# Substitutions in a minibinder against an MD-2-related lipid-recognition protein

The target is an MD-2-related lipid-recognition domain-containing protein from Mesangiospermae.

Target sequence: MTFAEKGADYPVKVSGVNMSPYPIERGKPATFDISATTGDQISKGKLVIDVNYFFLHVHHGVYDLCEETSCPVYVGDFVLSHQQTLPSFTPPGSYTLTMQMIGEDGKQLTCITFGFSIGFVPVADN

Starting binder sequence: DKQVLTFKSKGFWALIMAAFLARKTEQYKNGELEGKERAQVKKIIKILEEEGAFDELYRYANQ

Structure prediction before any mutation:
């Protein structure tokens, strides 16, 4: 899957985003994996998640990294893995997810954005 | 060693999506949306109608 970093020279280097199964089927579990490498141990932090449906801002969430997963995250490779079942009323089309990882001192450790498509793409209605 | 960090939160997308869609649908019906936002929400409503999705959506939104 394609992703974009919203800056350069981050302490956490994202190497890939994978979604399985793809295309994502509404009503069935889908797994989102973000592969990364950290040059510094991460003892505390936050995940900031923003989701857009085309230009509409659907969600902004702030999650404690260590309550959502295990800390510390040691120097080296890791995979952030999340499984979610999207509701059957999820509109088909293009979604964009932006993930920021914020460290203990408020430093932005990474910021990535990636898109995914759900079912029928509404581009044909334009 | 490769570390696997499993995100523990579950199921929140259904509630988030239902609340968002219900709010936009009501704003559309009440004449509260304009321009590009109104046009996009109109397309969403059409999709939800064609798929028969409103009953399930409002069940989640009223939780």
């Amino acid at each position: 899957m394609t992703f974009a970093e919203k800056g350069a020279d981050y302490p956490v280097k994202v190497s890939g985003v994978n979604m399985s199964p793809y295309p994502i089927e509404r009503g069935k579990p889908a797994t989102f994996d973000i592969s990364a490498t950290t040059g510094d141990q991460i003892s505390k932090g936050k995940l900031v998640i923003d989701v857009n449906y085309f230009f509409l801002h659907v969600h902004h969430g702030v999650y404690d990294l260590c309550e959502e997963t295990s800390c510390p995250v040691y120097v080296g490779d890791f995979v952030l893995s999340h499984q979610q079942t999207l509701p059957s009323f999820t509109p088909p089309g293009s979604y964009t997810l932006t993930m920021q990882m914020i460290g203990e001192d408020g430093k932005q450790l990474t910021c990535i954005t990636f898109g995914f498509s759900i079912g029928f793409v509404p581009v044909a209605d334009n | 060693d490769k570390q696997v960090l499993t995100f523990k939160s579950k199921g929140f997308w259904a509630l988030i999506m239902a609340a968002f869609l219900a709010r936009k649908t009501e704003q559309y019906k009440n004449g509260e949306l304009e321009g590009k936002e109104r046009a996009q929400v109109k397309k969403i409503i059409k999709i939800l109608e064609e798929e028969g999705a409103f009953d399930e959506l409002y069940r989640y939104a009223n939780q």

All structures and binding changes here come from computational modelling of the interface; none is measured.

## Step 1: G11N

Binder Gly11, in the loop just before the first helix, hydrogen-bonds through its backbone to target Gln84. Replacing it with asparagine is expected to enhance affinity greatly, and this variant becomes the baseline, the design on which further substitutions are made.

Asn11 itself only grazes Gln84, but the backbones of binder Phe12 and Trp13 now hydrogen-bond to that residue. Phe12 also gains target His59, while binder Met17 loses target Val58. Asparagine often caps the start of a helix, so it may help by positioning the first turn against the target.

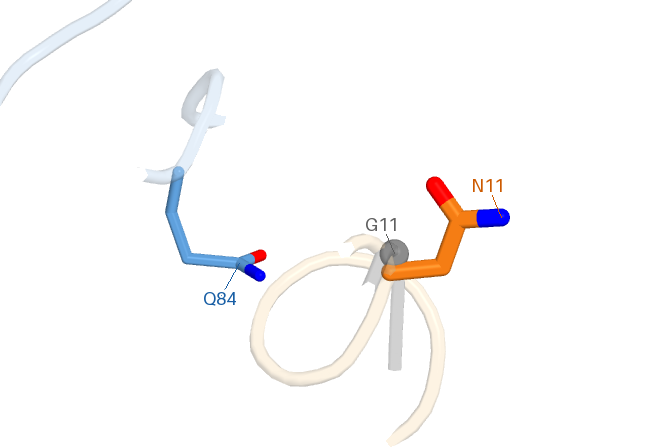
G11N beside target Gln84, with the old residue in gray, the new one in orange and the target in blue. The close-ups each come from a single predicted structure, whose polar contacts are dashed; the text goes by what most predictions agree on, which may be fewer bonds.

## Step 2: W13A, M17V and E51Y

In the binder's first helix, Trp13 sits among target Val51, Gln84, Leu86, Pro87, Tyr95 and Phe116 and hydrogen-bonds to Thr90, while Met17 touches target Phe89, Pro91 and Tyr95. In its second helix, Glu51 forms a salt bridge with target Arg26.

Changing them to alanine, valine and tyrosine is predicted to be very harmful, and the baseline stays. No reliable bound structure emerges. Removing the large indole from a mostly hydrophobic pocket is a plausible cause, but the three effects cannot be separated.

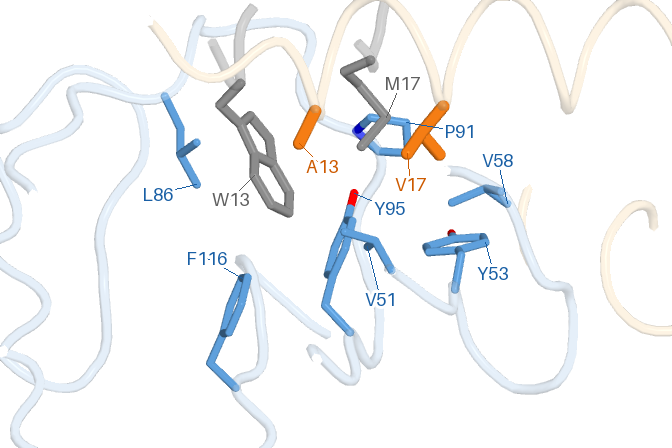
W13A and M17V with target Val51, Tyr53, Val58, Leu86, Pro91, Tyr95 and Phe116.

## Step 3: D1Q, N11G and E51D

Binder Asp1 lightly touches target Asp77, Asn11 grazes target Gln84, and Glu51 pairs with target Arg26. Together, their replacements are expected to reduce affinity sharply and are not kept.

The binder again cannot be placed with confidence. Restoring flexible Gly11 undoes step 1, which may be enough to explain the loss, although the other substitutions could contribute.

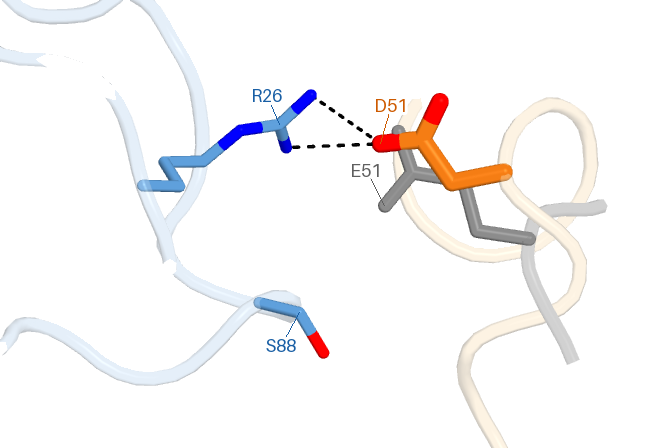
E51D near target Arg26 and Ser88.

## Step 4: K2R, Q40L and E56L

Binder Lys2 rests against target Asp77 and Val79. Gln40, in the second helix, touches target Phe55 and Leu56, and Glu56, in the third, hydrogen-bonds to target Ser88 and contacts Phe89. This combination is predicted to be helpful and becomes the baseline.

Arg2 keeps the same partners, while Leu40 adds target Tyr53 and Phe54. Binder Leu56 retains Phe89 but gives up the Ser88 bond, and binder Gln3 loses a backbone bond to Asp77. Placing leucines against aromatic surfaces probably improves hydrophobic burial, though no single substitution can take the credit.

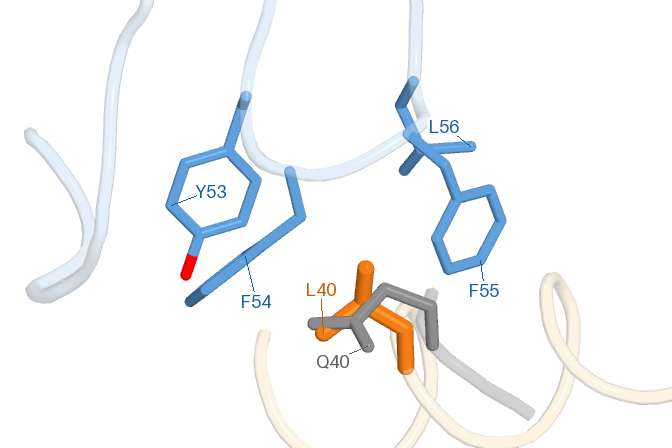
Q40L against target Tyr53, Phe54, Phe55 and Leu56.

## Step 5: K10I

Lys10, in the binder loop leading to the first helix, makes only marginal contact with target Gln84. Isoleucine here is predicted to be very harmful, so lysine stays.

Ile10 has no stable target partner. Binder residues 6 to 8 gain contacts, but Phe12 loses target His59 and Ile16 loses target Val51. A β-branched side chain may distort the loop and shift the helix, an effect that the residue's own contacts would not reveal.

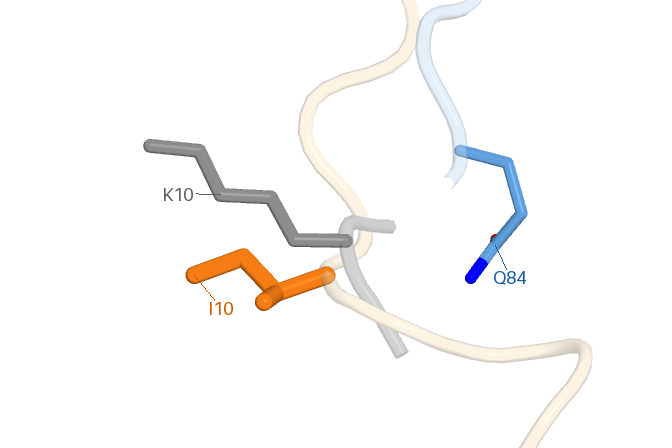
K10I near target Gln84.

## Step 6: K43G and K46I

Neither Lys43 nor Lys46, both in the binder's second helix, touches the target consistently. Exchanging them for glycine and isoleucine is predicted to be harmless but brings no gain, and the baseline is unchanged. The new residues also make no lasting contact, which probably explains the tolerance.

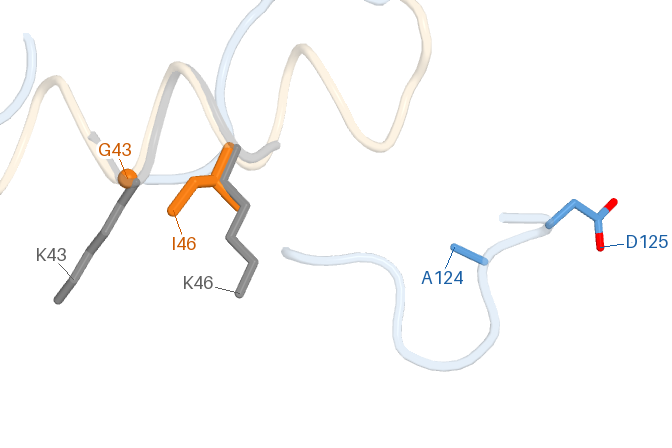
K43G and K46I with target Ala124 and Asp125.

## Step 7: K10E and I47F

Binder Lys10 grazes target Gln84, and Ile47, in the second helix, rests on target Pro92. With glutamate and phenylalanine in their places, predicted affinity stays about the same, and the pair is not carried forward.

Glu10 remains at the edge of Gln84. Phe47 spreads across target Arg26, Phe89, Thr90, Pro91 and Pro92, while binder Glu51 loses its salt bridge to Arg26. The added packing may be offset by that loss or by the charge reversal at position 10.

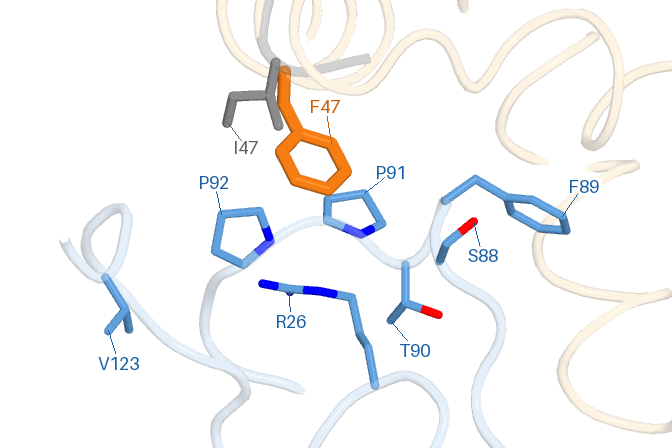
I47F with target Arg26, Ser88, Phe89, Thr90, Pro91, Pro92 and Val123.

## Step 8: F20W

Phe20, in the binder's first helix, lies against target Leu56 and Val58. Tryptophan is predicted to be harmless, with no advantage, so the baseline keeps phenylalanine.

Trp20 holds both partners and adds a hydrogen bond to the backbone of target His57. Such a bond may do little more than replace one to water, leaving either aromatic ring adequate.

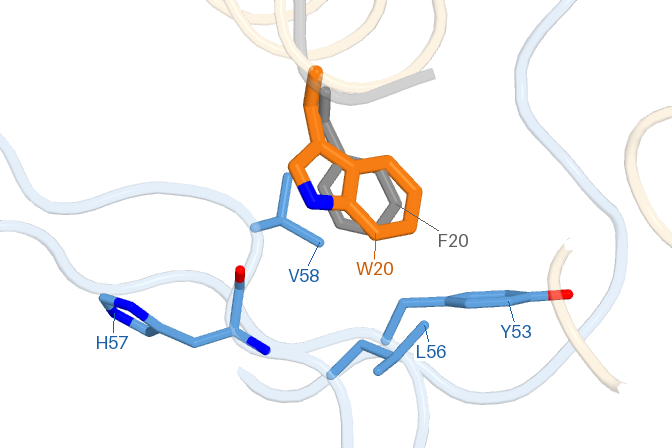
F20W beside target Tyr53, Leu56, His57 and Val58.

## Step 9: L40M and E51Y

Binder Leu40 covers target Tyr53, Phe54, Phe55 and Leu56, and Glu51 pairs with target Arg26. Introducing methionine and tyrosine is expected to reduce affinity, and neither is kept.

Met40 no longer reaches Tyr53, and binder Ile44 loses target Pro91. Tyr51 cannot form the salt bridge and only brushes target Pro122 and Asp125. Poorer packing, the missing charge pair or both could be responsible.

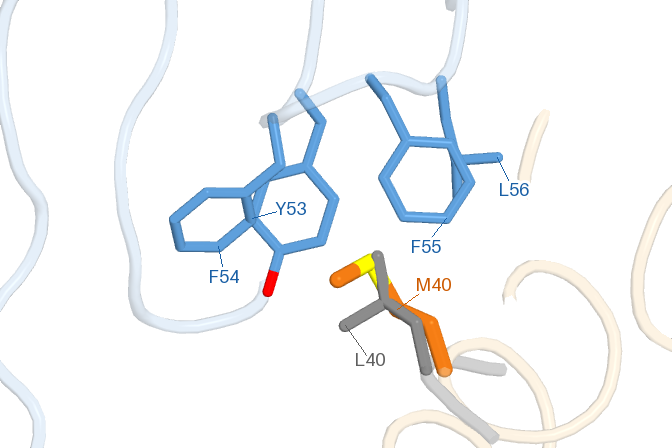
L40M with target Tyr53, Phe54, Phe55 and Leu56.

## Step 10: R2W, A14V and L21W

Binder Arg2 touches target Asp77 and Val79. In the first helix, Ala14 meets target Pro87, and Leu21 meets target Phe89 and Pro91. A large reduction in affinity is expected from these substitutions, and the baseline stands.

Trp2 adds target Ser35 and Phe78, Val14 stays on Pro87, and Trp21 trades Phe89 for target Tyr53 and Leu56. Meanwhile, binder Trp13 loses its backbone bond to target Gln84, and Ile16 loses target Val51. The extra bulk may unseat the first helix even as the new side chains find partners.

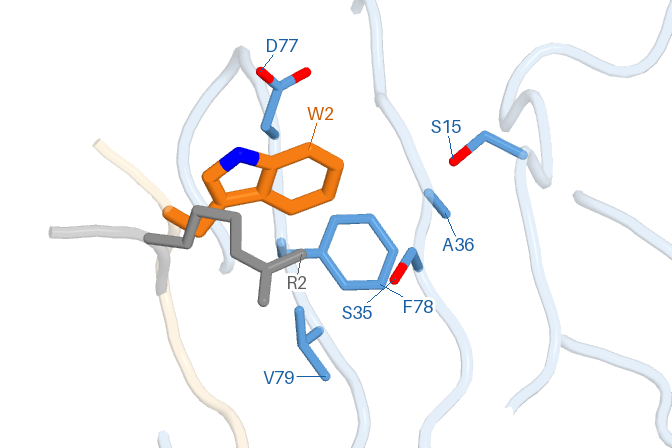
R2W with target Ser15, Ser35, Ala36, Asp77, Phe78 and Val79.

## Step 11: I47F and L48I

In the binder's second helix, Ile47 contacts target Pro92 and Leu48 contacts target Phe89. The pair of substitutions is expected to enhance affinity and joins the baseline.

Phe47 lies across target Arg26, the loop from Phe89 to Pro92, and Val121. Ile48 keeps Phe89, and binder Ala53 gains target Ser88. The binder loses its Glu51 salt bridge and the bond from Ser9 to target Glu68. Broader coverage of the loop is a likely benefit, but Phe47 also appears in neutral step 7, so Ile48 may contribute here, or Glu10 may mask a gain there.

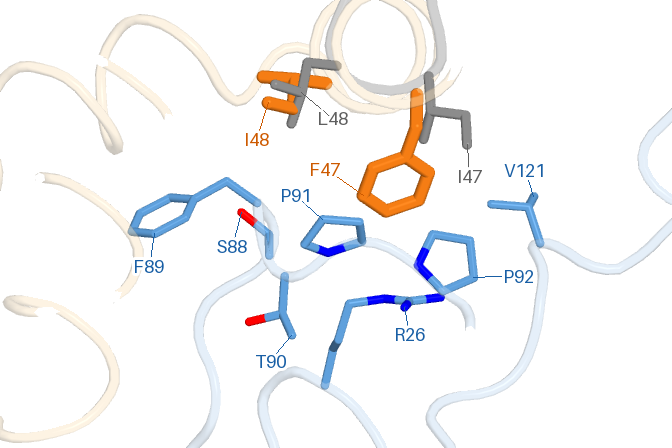
I47F and L48I with target Arg26, the loop from Ser88 to Pro92, and Val121.

## Step 12: T6S

Thr6, on the binder's strand, only skims target Glu68, Thr69 and Ser81. Serine is predicted to be harmless, and the baseline remains as it is.

Ser6 makes the same light contacts, although binder Ser9 loses a backbone bond to target Gln84. The threonine methyl group appears to contribute little.

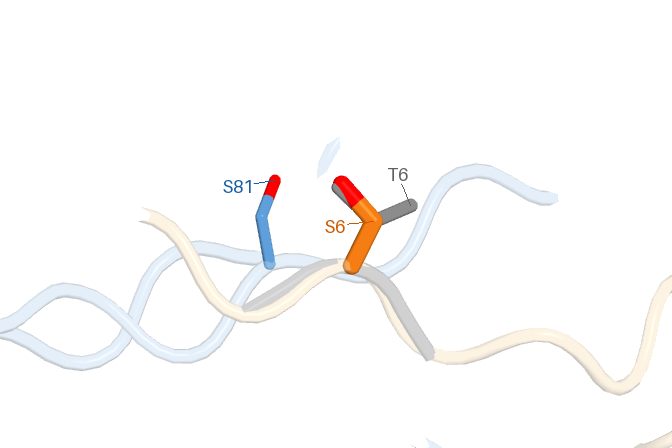
T6S beside target Ser81.

## Step 13: V4P

Val4, on the same binder strand, sits loosely by target Val79 and Ser81. Proline leaves expected affinity essentially unchanged and is not adopted.

Pro4 brushes target Ser70 and Val79. Binder Gln3 exchanges a hydrogen bond to the target backbone at Asp77 for one at Pro72, and Phe7 gains target Ile49. Proline often disrupts strands, but it may fit here because its neighbours supply the backbone pairing with the target.

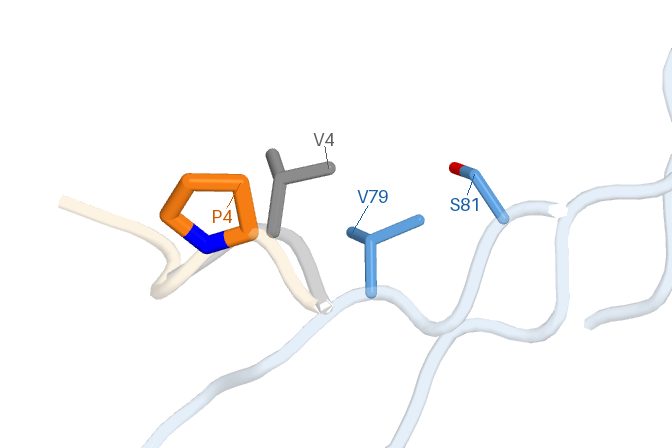
V4P near target Val79 and Ser81.

## Step 14: F7P and A18G

Just past the binder's strand, Phe7 contacts target Leu47, Glu68 and His82 and pairs its backbone with Ser81. Ala18, in the first helix, touches target Phe89. Shrinking both is predicted to be harmless, without displacing the baseline.

Pro7 lies against target Leu80 and His82 but lacks the Ser81 bond, and Gly18 hardly reaches Phe89. Other contacts may compensate: binder Thr6 gains a backbone bond to target Thr69, and Phe12 meets target Ile49.

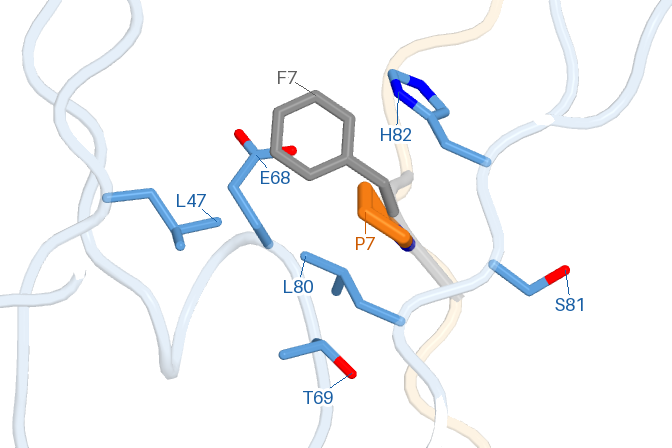
F7P among target Leu47, Glu68, Thr69, Leu80, Ser81 and His82.

## Step 15: L40I and L57Y

Binder Leu40 spans target Tyr53 to Leu56, while Leu57, in the third helix, touches target Phe89. Isoleucine and tyrosine together are predicted to be very harmful, so both leucines remain.

Ile40 loses target Phe54 and Leu56. Tyr57 still contacts Phe89, but binder Ile48 no longer does. Branching nearer the backbone may fit position 40 poorly, and the tyrosine ring may crowd the helices around Phe89.

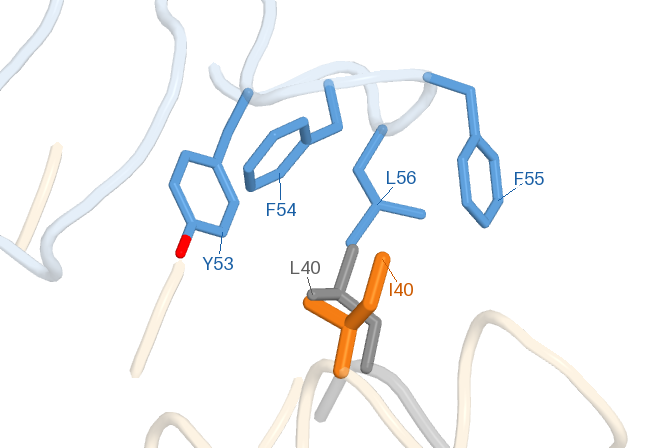
L40I with target Tyr53, Phe54, Phe55 and Leu56.

## Step 16: K10Q, I48M and L57F

In this baseline, the backbone of binder Lys10 hydrogen-bonds to target Gln84, and Ile48 and Leu57 both touch target Phe89. Affinity is expected to fall steeply with these substitutions, which are dropped.

Gln10 only grazes Gln84, Met48 makes no lasting contact, and binder Ala53 loses target Ser88. Phe57 stays on Phe89. As in step 15, a ring at position 57 accompanies lost contact at position 48, which suggests crowding, though neither step isolates it.

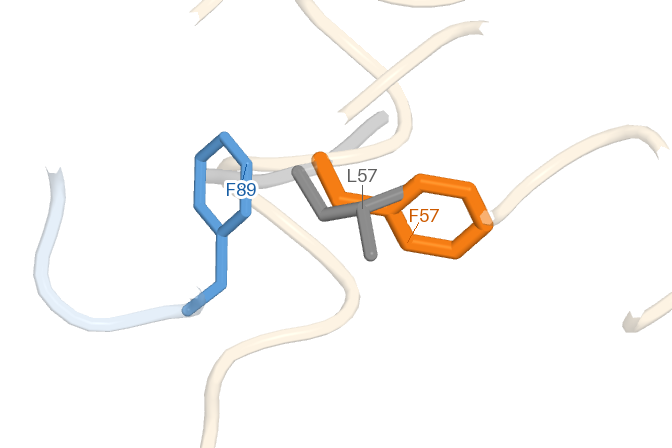
L57F beside target Phe89.

## Step 17: V4P, E51Q and L57V

Binder Val4 lightly touches target Val79 and Ser81, Glu51 now only skims target Ser88 and Val121, and Leu57 rests on target Phe89. Their replacements are predicted to be harmless overall, and the baseline holds.

Pro4 behaves much as in step 13, Gln51 brushes Ser88, and Val57 keeps Phe89. With the salt bridge already absent, the charge at position 51 seems dispensable, and position 57 appears to accept a smaller aliphatic residue.

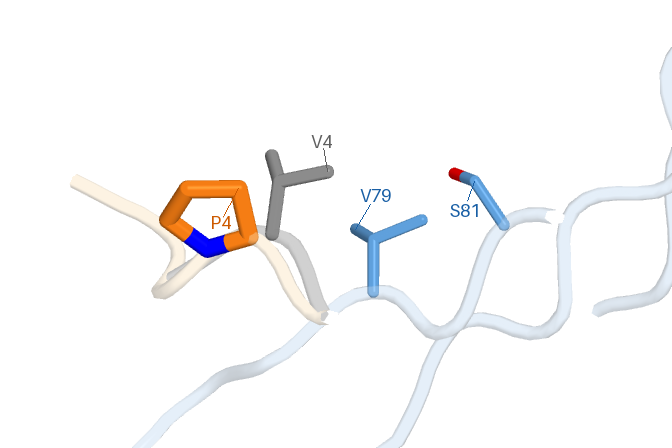
V4P with target Val79 and Ser81.

## The final design

The best design by predicted affinity is the baseline from step 11. It carries K2R, G11N, Q40L, I47F, L48I and E56L and is expected to bind far better than the starting sequence.

Final binder sequence: DRQVLTFKSKNFWALIMAAFLARKTEQYKNGELEGKERALVKKIIKFIEEEGAFDLLYRYANQ

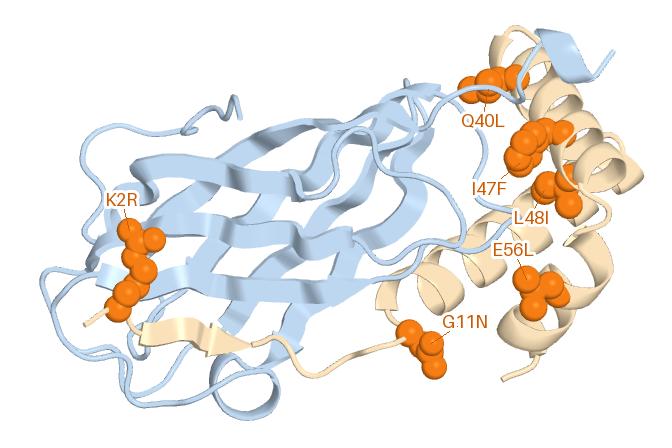
The final complex, with the target in pale blue, the binder in pale orange and the side chains that differ from the start as orange spheres.

## What this target wants from a binder

The predictions favor a short binder strand whose backbone pairs with target Val79 and Ser81, with Gln3 and Leu5 covering target Val73 and Phe78. The following loop should present backbone groups to target Gln84. Asparagine at binder position 11 gives the clearest gain from a single substitution, while isoleucine at position 10 is best avoided.

On the binder's helices, the favored side chains are mostly hydrophobic and matched in shape. Trp13 fills the pocket by target Tyr95 and Phe116, with Met17 alongside, and an aromatic residue at position 20 covers target Leu56 and Val58. Leucine at position 40 spans target Tyr53 to Leu56 more fully than glutamine, methionine or isoleucine. Binder Phe47 and the aliphatic residues at 48, 56 and 57 surround target Phe89.

The predictions disfavor combinations that shrink binder positions 13 and 17, enlarge 2, 14 and 21, or put a ring at 57, although these substitutions are assessed only in groups. Binder positions 4, 6, 43 and 46 make little contact and tolerate the replacements tried.